Engineer: The most distinctive feature of this site is a tryptophan on a β-strand, flanked by phenylalanines and within the binder's reach. The target is the cyclic nucleotide-binding protein from Bacteroides heparinolyticus, or possibly one domain of it, and the binder is a nanobody. Here are the starting sequences.

Target: MEKHKIQLTEKDIDLIESSFKKFKVHKGECLIKKDELEKYMYIVEDGIFRYYTCNEIHQEDTFWFVFKDECLNPGCILTCDTPSLFNIQALCESIVWGIHRDVLFNICEESMAINSIKRILVEYFAKKTVKEIIAF
Starting nanobody: QVQLQESGGGLVQAGGSLRLSCAASGIDISDFNAAWYRQTPGKQRERIAIIFRLGITEYVDSVKGRFTISRDDAKNTMYLQMNSLIPEDTAVYYCNLVRPGEYGILDFWGRGTQVTVSS

In silico complex, binder last:
Amino acid sequence: MEKHKIQLTEKDIDLIESSFKKFKVHKGECLIKKDELEKYMYIVEDGIFRYYTCNEIHQEDTFWFVFKDECLNPGCILTCDTPSLFNIQALCESIVWGIHRDVLFNICEESMAINSIKRILVEYFAKKTVKEIIAF
Amino acid sequence: QVQLQESGGGLVQAGGSLRLSCAASGIDISDFNAAWYRQTPGKQRERIAIIFRLGITEYVDSVKGRFTISRDDAKNTMYLQMNSLIPEDTAVYYCNLVRPGEYGILDFWGRGTQVTVSS
């Protein structure tokens, strides 16, 4: 498996780690709600989340699950001015690490290496497990 | 060009069985969750079954125990086994592929196949 060519210094890693905030999300709590503007991207440290929408008769249609080391709401990097089209809900007591879009952009300005890794930030947190990054 | 083509619909007597197939071209279904919807005249389409990429399945109550969704990613095809059919199952059935996209939900739909259950 080919590794990334981008090298992070210890200062780059410190900047990333100090910029993410830890959030506890209770079972059943929606981290992201449909029609609300969300400016945070999250990485799941522990827990399970689902994406769902409601149909016209108010039934919930789950269409995606997100697990440990996967990214929630990566589209906020690209479209932060658009309200969410879906709900993202914790299915159990969960822990996530979040970063505000503006903070992410600021640290990207301070480091060309960090700026190069927008698409791979999830891999830093997901390195041990698996596989797919949603929305990518 | 992405295309989803349903097959296997038709007329069947109550208590009978049908197997619907949905063949995909121009897209790899392994990257998506797969679902079946149905629609009766005058009503909105309803999702009746979904199979997630990891194999988890969910069904609406009206079809639990009678319908089984499955996928064969190597054949790029998904299926709906429909047993113990009742007249209320009469509808147009649509296959659907779904995932989150950059700007919301990314999904693709088939053209639908008619299932008619006579009493």
């Amino acid at each position: 498996m080919e590794k990334h060519k981008i090298q992070l210094t210890e200062k780059d890693i410190d900047l990333i780690e100090s910029s993410f905030k830890k959030f506890k999300v209770h079972k059943g709590e929606c981290l992201i709600k449909k029609d609300e503007l969300e400016k945070y991207m999250y990485i799941v440290e522990d827990g399970i989340f689902r994406y769902y929408t409601c149909n016209e008769i108010h039934q919930e249609d789950t269409f995606w699950f997100v697990f440990k080391d996967e990214c929630l709401n990566p589209g906020c990097i690209l479209t932060c001015d658009t309200p969410s089209l879906f709900n993202i809900q914790a299915l159990c007591e969960s822990i996530v690490w979040g970063i505000h879009r503006d903070v992410l952009f600021n640290i990207c300005e301070e480091s060309m290496a960090i700026n190069s890794i927008k698409r791979i930030l999830v891999e830093y947190f997901a390195k041990k497990t698996v596989k797919e990054i949603i929305a990518f | 060009q992405v295309q989803l083509q349903e097959s296997g619909g038709g007329l069947v007597q109550a208590g009978g069985s049908l197997r619907l197939s949905c063949a995909a071209s121009g897209i790899d279904i392994s990257d998506f969750n797969a679902a079946w919807y149905r629609q009766t005249p005058g009503k909105q389409r309803e999702r009746i079954a979904i199979i997630f990429r990891l194999g988890i399945t969910e069904y609406v109550d009206s079809v639990k125990g009678r319908f089984t969704i499955s996928r064969d990613d190597a054949k790029n095809t998904m299926y709906l086994q429909m047993n113990s059919l009742i007249p209320e199952d009469t509808a147009v059935y649509y296959c659907n592929l779904v995932r989150p996209g950059e700007y919301g939900i990314l999904d693709f739909w088939g053209r639908g196949t008619q299932v008619t259950v006579s009493s």

Analyst: That tryptophan is the target's W64, between F63 and F65. In the starting model, the binder's CDR2 and CDR3 cover this strand, with help from N33 in CDR1. F52 lies along the strand, P100 sits against Y51, F63 and W64, and framework R47 reaches D61 and T62. Numbering runs sequentially along each chain, so it isn't a standard antibody scheme. The structures are modelled, and the binding changes I report are a computer model's expectations; nobody has observed them. Each mutant is compared with the reference, meaning the best design so far.

Engineer: Start with CDR3. The first mutant carries P100->S and E102->R. Describe the binding consequence.

Analyst: Decline, by prediction, so the reference stays. In the reference, P100 rests on the target's Y51, F63 and W64, while E102 lies against L78. In the mutant, neither S100 nor R102 can be placed with confidence. A likely reason is that small, polar serine offers aromatic rings less than proline does, but the two mutations came together, so the loss can't be pinned on either.

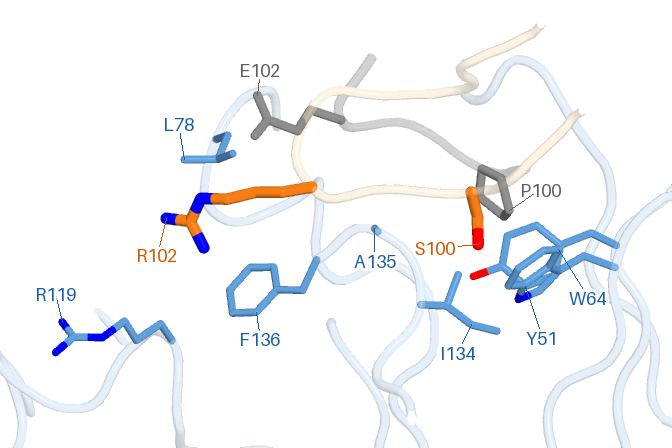
P100->S and E102->R laid onto the earlier design's pose, near the target's Y51, W64 and L78; the old side chains are gray, the new ones orange and the target's residues blue. Each close-up shows one of several predicted models, with close polar atoms joined by dashes; only those that persist from model to model count as bonds in the text.

Engineer: The next mutant combines D28->T in CDR1 with V98->I and E102->P in CDR3. Would you expect it to help the binder engage the target?

Analyst: Yes, it is predicted to help, and it becomes the new reference. Position 28 has no steady target contact before or after. I98 keeps V98's place against F63. At 102, glutamate touched L78, whereas proline touches both L78 and F125. An uncharged side chain probably suits those two hydrophobic residues better, though the gain belongs to the trio as tested.

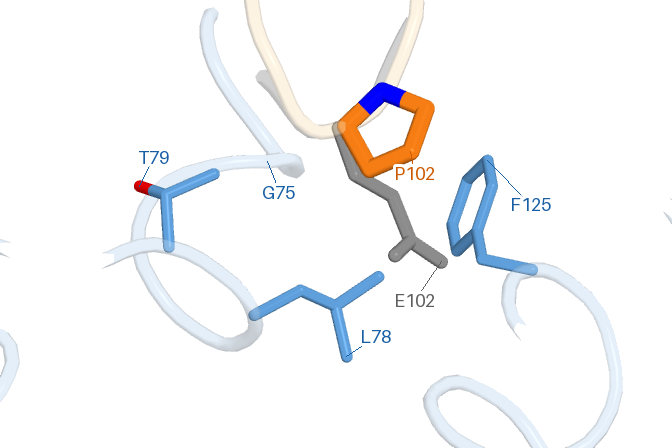
E102->P, with the old binder laid onto the new pose, beside the target's L78 and F125.

Engineer: Now CDR2, with R53->P alone. Rate it as positive, negative or null for affinity.

Analyst: Null, most likely, on the model's estimate; the reference stays. R53 lies against W64, and P53 has no steady contact with the target. The salt bridge between the binder's R47 and the target's D61 also disappears. The contacts alone would suggest a loss, so they don't explain why the prediction holds level.

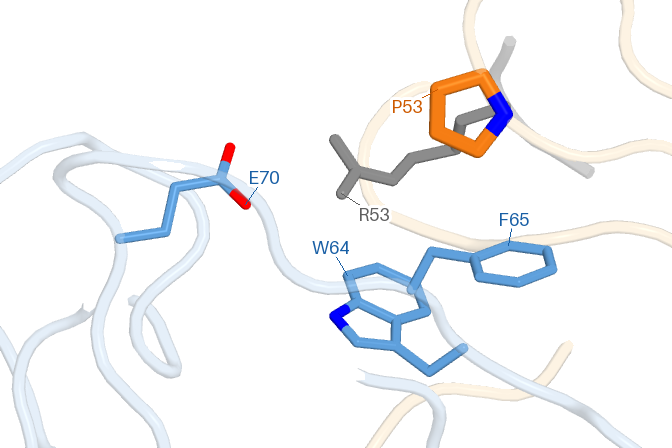
R53->P in CDR2, near the target's W64, F65 and E70.

Engineer: Next is a triple mutant: I27->H and F32->N in CDR1, and F108->N in CDR3. Is it predicted to bind the target more strongly?

Analyst: No, it is predicted to bind far more weakly, and the reference stays. Yet these residues do little at the interface: I27 and F108 have no steady target contact, and F32 only grazes W64. None of the replacements is placed confidently. All three mutations trade a hydrophobic side chain for a polar one, which may upset the binder's own packing. That is an inference, and the trial can't say which mutation matters most.

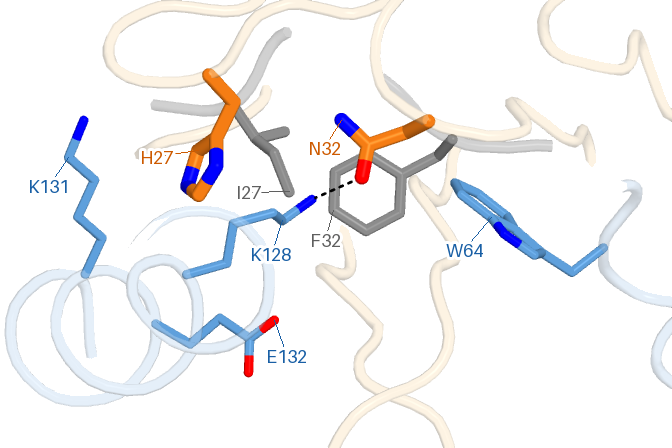
F32->N and I27->H in CDR1, near the target's W64, K128, K131 and E132.

Engineer: Back to CDR2 for L54->T. Claim: this mutant is a better binder than the reference. Agree or disagree?

Analyst: Disagree; the prediction puts it about equal, so the reference stays. L54 sits against the target's F67, and T54 does the same. Threonine is smaller and more polar but evidently still reaches the ring, which may be why little changes. Elsewhere, P102 loses F125, and the binder's R99 comes near K128, a residue of like charge.

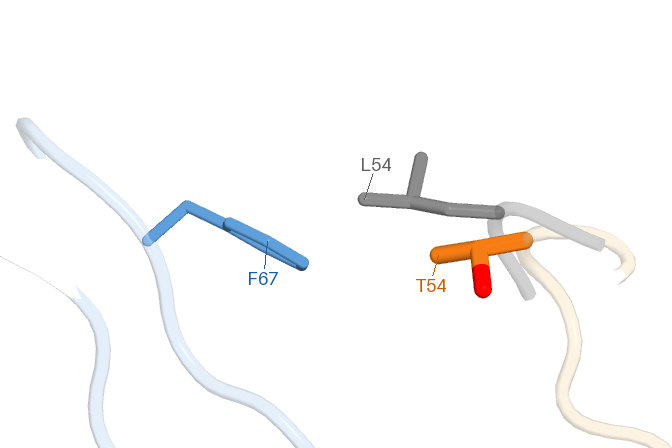
L54->T in CDR2, beside the target's F67.

Engineer: In CDR1, N33->S. Does this mutation damage the interface?

Analyst: No, it likely benefits binding, and by a large margin in the prediction. The mutant becomes the reference. The side chain of N33 hydrogen-bonds to the backbone of F63 and also lies against W64. S33 keeps the hydrogen bond but gives up the W64 contact. Serine is smaller, so it may satisfy F63 while crowding the site less. In CDR3, Y103 gains T129 and L106 gains E132, while the R47 salt bridge to D61 is lost.

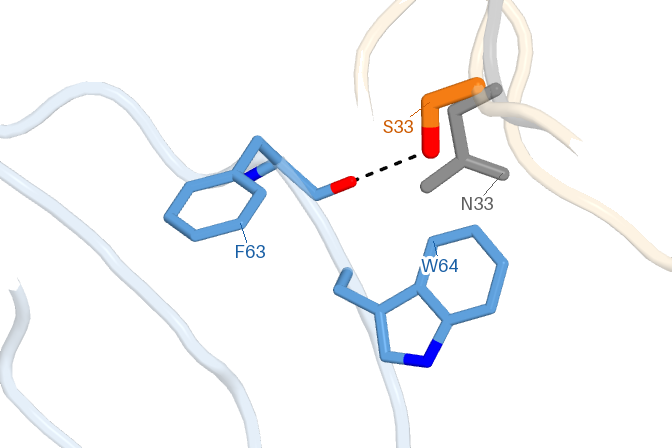
N33->S in CDR1, beside the target's F63 and W64.

Engineer: The next mutant has F32->W in CDR1, with F52->T and R53->Y in CDR2. Describe the binding consequence.

Analyst: Decline, and a steep one as modelled; the reference stays. W32 grazes W64 just as F32 did. F52 spans T62, F63 and F65, but T52 keeps only F65. Y53 retains R53's contact with W64 and its hydrogen bond to the backbone of F65, but loses the salt bridge to E70. S33 gains W64 and I50 gains F63, while the new Y103 and L106 contacts vanish. Losing the large aromatic ring at 52 is a plausible cause, but this trio doesn't isolate it.

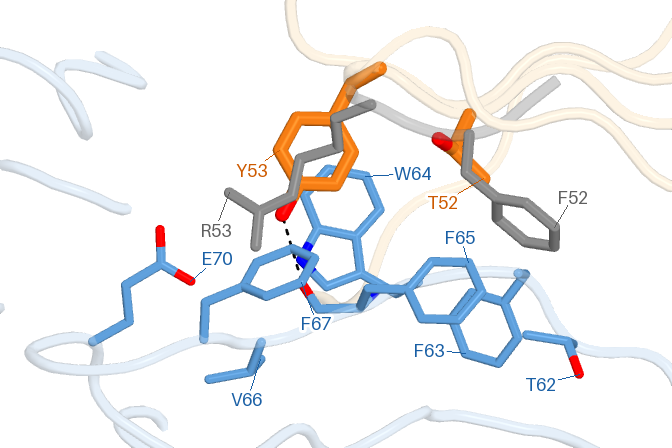
R53->Y and F52->T in CDR2, near the target's F63, W64, F65 and E70.

Engineer: Now T28->D, I98->V and P102->E, which restore the starting residues at those positions. Would you expect this to help the binder engage the target?

Analyst: No, engagement seems unaffected in the prediction, and the reference stays. Position 28 still has no steady contact, and V98 holds F63 as I98 did. P102 sits against F125, while E102 only grazes C76 and T79. F52 gains W64, but Y103 loses T129 and I105 loses L85. The same three exchanges, made the other way, were predicted to matter before N33->S. Their value may therefore depend on the rest of the binder, and the contacts don't show how.

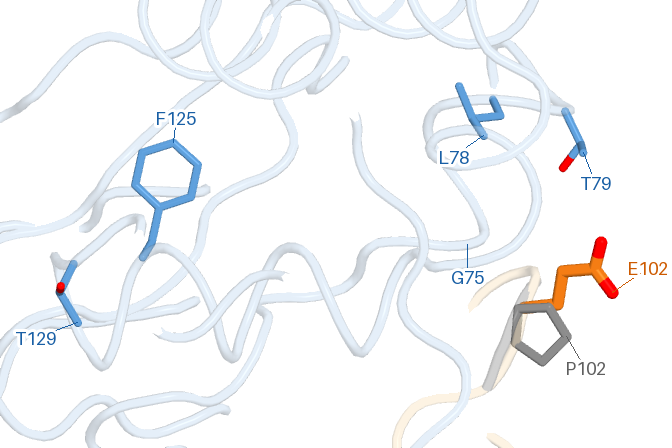
P102->E in CDR3, near the target's L78, T79 and F125.

Engineer: P100->L, on its own this time. Positive, negative or null for affinity?

Analyst: Negative, most likely, according to the model; the reference stays. P100 touches Y51, F63 and W64. L100 keeps Y51 and W64 and adds P74 and F86, but loses F63, and I105 lets go of L85. Leucine is hydrophobic too, so greasiness alone isn't enough here. Its different shape probably fits this spot less well.

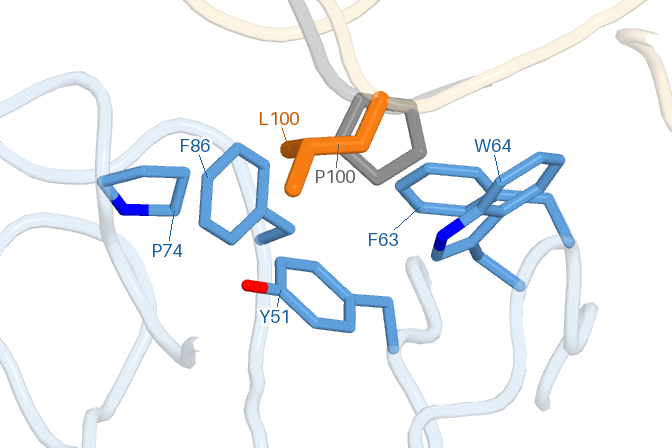
P100->L in CDR3, near the target's Y51, F63, W64 and F86.

Engineer: Its neighbour next: R99->K. Is this mutant predicted to bind more strongly?

Analyst: No, it appears comparable in the prediction, and the reference stays. Both side chains lie against W64, and both sit near K128, which is also positive. K99 adds a salt bridge to E132, and R53 gains F67. Keeping a long, positively charged side chain probably preserves the role, and the extra salt bridge brings no predicted gain.

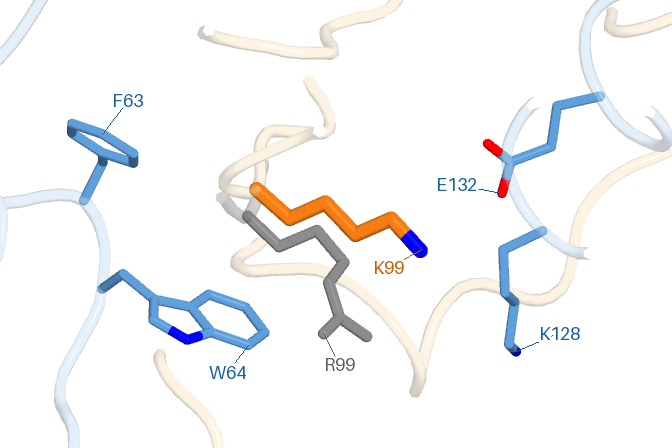
R99->K in CDR3, near the target's W64, K128 and E132.

Engineer: Then I105->D, also in CDR3. Claim: it is a better binder than the reference. Agree or disagree?

Analyst: Disagree; it is predicted to bind far worse, and the reference stays. I105 nestles against F63 and L85, both hydrophobic. D105 can't be placed confidently. A charged carboxylate has little to gain among such neighbours, which is the likely reason for the drop.

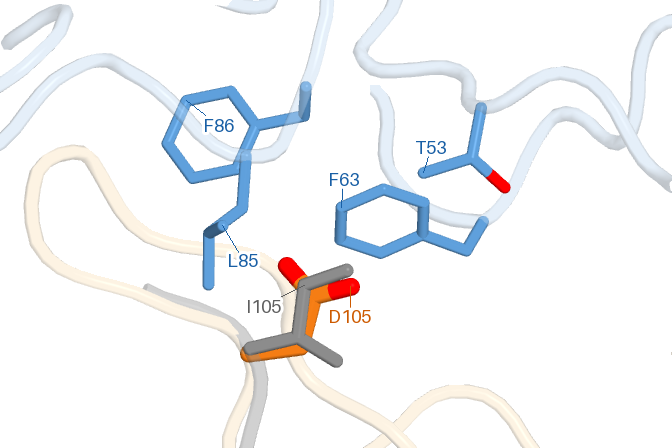
I105->D laid onto the earlier design's pose, near the target's F63, L85 and F86.

Engineer: Two neighbouring mutations in CDR2: R53->P with L54->G. Do they damage the interface?

Analyst: No, they likely benefit binding, on the model's estimate, and this mutant becomes the reference. R53 contacts W64, hydrogen-bonds to the backbone of F65 and pairs with E70. P53 keeps only W64. L54 touches F67, and G54 has no steady contact. F52 does gain W64. More contacts are lost than won, so they don't account for the gain; a change in loop shape is possible. R53->P alone looked neutral on an earlier reference, so the credit stays with the pair.

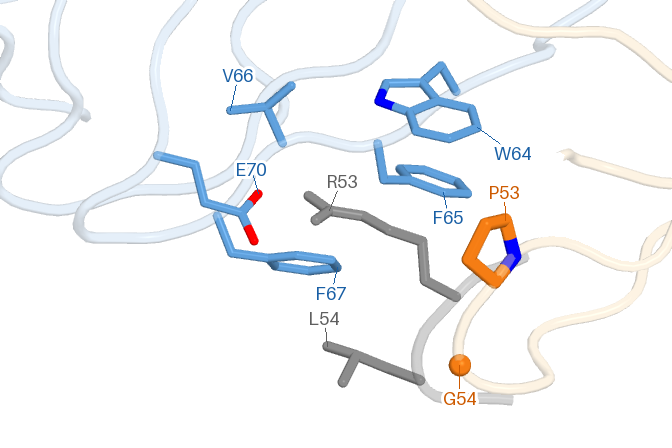
R53->P and L54->G in CDR2, near the target's W64, F65, F67 and E70.

Engineer: Another triple: G26->F in CDR1, F52->I in CDR2 and G104->L in CDR3. A verdict on the binding consequence?

Analyst: Decline, again a large one by prediction; the reference stays. F26 only grazes A135. I52 keeps F63, W64 and F65 but loses T62. G104 brushes L85 and F86, and L104 brushes only L85. There are gains too: I50 reaches F63, R99 pairs with E132, and P100 reaches F86. They evidently don't compensate. Replacing two glycines with bulky side chains may strain the loops, but the mutations aren't separated.

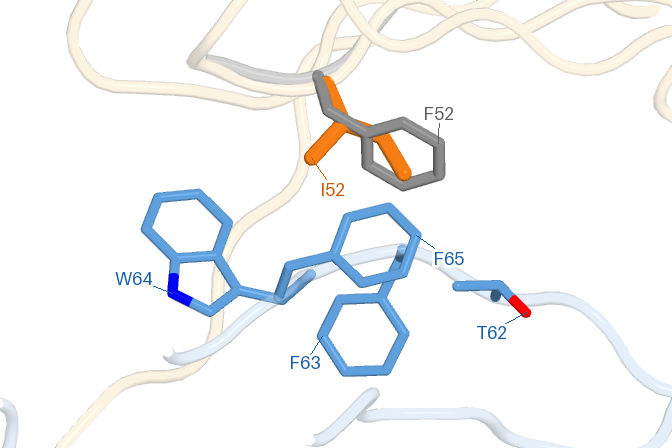
F52->I in CDR2, near the target's T62, F63, W64 and F65.

Engineer: D107->S, late in CDR3. Would you expect it to help the binder engage the target?

Analyst: No, engagement seems unaffected in the model, and the reference stays. Neither D107 nor S107 has a steady target contact, which fits the neutral result. R99 gains a salt bridge to E132, again without a predicted benefit.

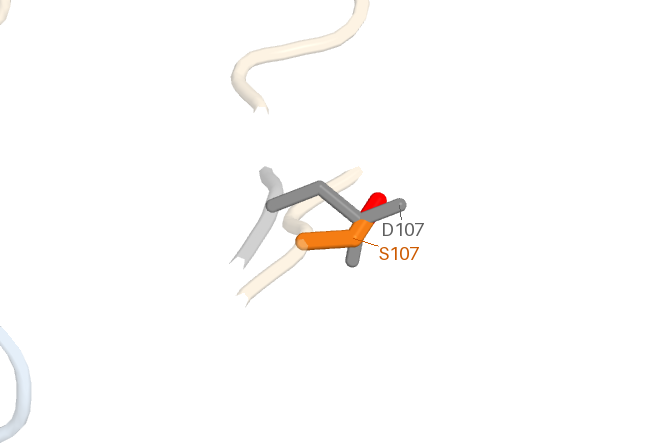
D107->S in CDR3, with no target residue close enough to be drawn.

Engineer: Now E58->L in CDR2 together with F108->I in CDR3. Positive, negative or null?

Analyst: Negative, most likely, as predicted; the reference stays. E58 and L58 both just graze T62, and position 108 has no steady target contact either way. Y103 does lose L78. That is a thin explanation, and the trial doesn't reveal which mutation is responsible.

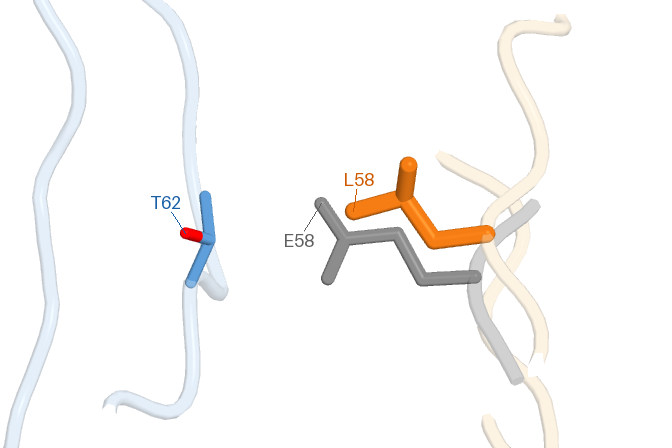
E58->L in CDR2, near the target's T62.

Engineer: F32->M in CDR1, F52->A in CDR2 and P102->V in CDR3. Is this mutant predicted to bind more strongly?

Analyst: No, it is predicted to bind far more weakly, and the reference stays. M32 grazes W64 as F32 did. V102 keeps F125, adds T129 and makes a hydrogen bond from its own backbone to E132. The clear loss is at 52: phenylalanine covers T62, F63, W64 and F65, and alanine keeps only F65. I50, I56 and F108 pick up contacts with F63, F67 and A135 respectively. Alanine's small size is a likely contributor, though this trio can't prove it.

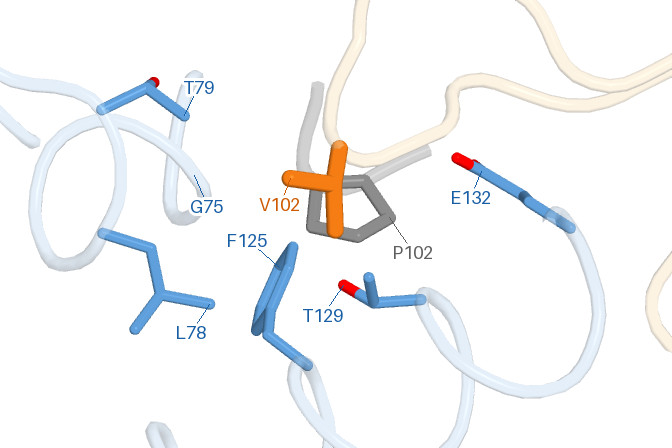
P102->V in CDR3, near the target's L78, F125, T129 and E132.

Engineer: Then take F52->A alone. Claim: it is a better binder than the reference. Agree or disagree?

Analyst: Disagree; it is predicted to bind worse, so the reference stays. The contact changes at 52 are the same: T62, F63 and W64 are lost, and only F65 remains. I50 again gains F63 and I56 gains F67, without making up the difference. With no other mutation present, the predicted loss belongs to F52->A, probably because alanine is too small to cover the strand. The triple fared worse still, so its other mutations may have added to the harm.

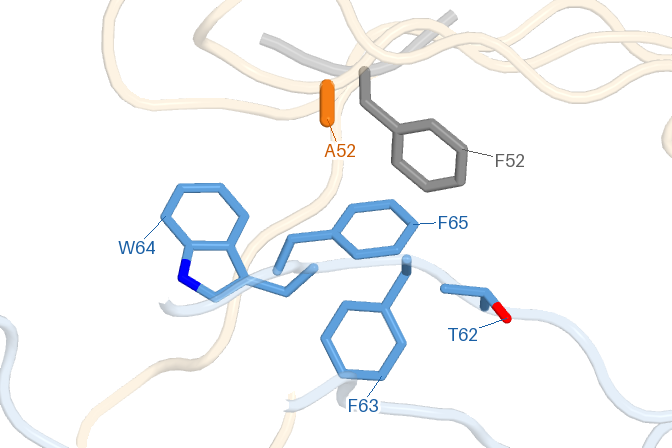
F52->A in CDR2, near the target's T62, F63, W64 and F65.

Engineer: Which design ends up best?

Analyst: The R53->P, L54->G mutant, which also carries T28, S33, I98 and P102. It is predicted to bind far better than the start, with moderate confidence in its modelled interface.

Final nanobody: QVQLQESGGGLVQAGGSLRLSCAASGITISDFSAAWYRQTPGKQRERIAIIFPGGITEYVDSVKGRFTISRDDAKNTMYLQMNSLIPEDTAVYYCNLIRPGPYGILDFWGRGTQVTVSS

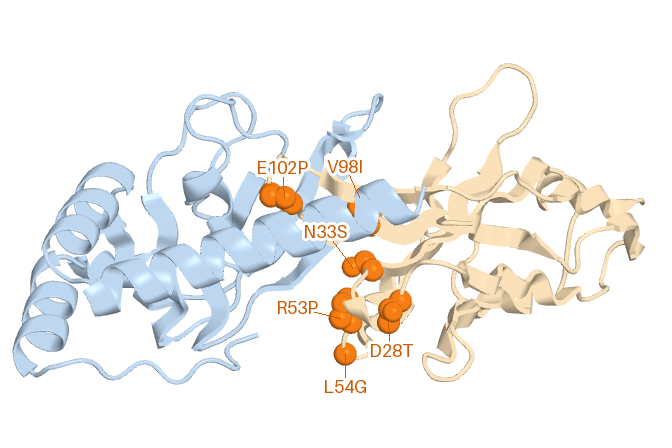
The whole final complex, with the target pale blue, the binder pale orange and the side chains that differ from the start shown as orange spheres.

Engineer: So what does this target want from a binder?

Analyst: The predictions favor a hydrophobic surface laid along F63, W64 and F65. Position 52 wants a large aromatic side chain: alanine alone is predicted to hurt, and threonine and isoleucine appear only in losing combinations. Position 100 favors proline, since leucine alone does worse and serine fell within a losing pair. Position 105 needs a hydrophobic side chain and should not carry an acid.

At 33, a small side chain that can still hydrogen-bond to F63's backbone is favored: serine over asparagine. At 99, arginine and lysine look interchangeable against W64. Position 98 accepts valine or isoleucine against F63.

Other positions call for more caution. Proline at 102 arrived with a gain, but glutamate later did about as well, in a group both times. Proline at 53 and glycine at 54 are favored as a pair. F32 and F108 barely meet the target, yet every mutant that changes them is predicted to lose, always alongside other mutations, so leaving them alone is the cautious choice. Finally, new contacts are a poor guide by themselves: several mutants gained some and were still predicted to bind no better.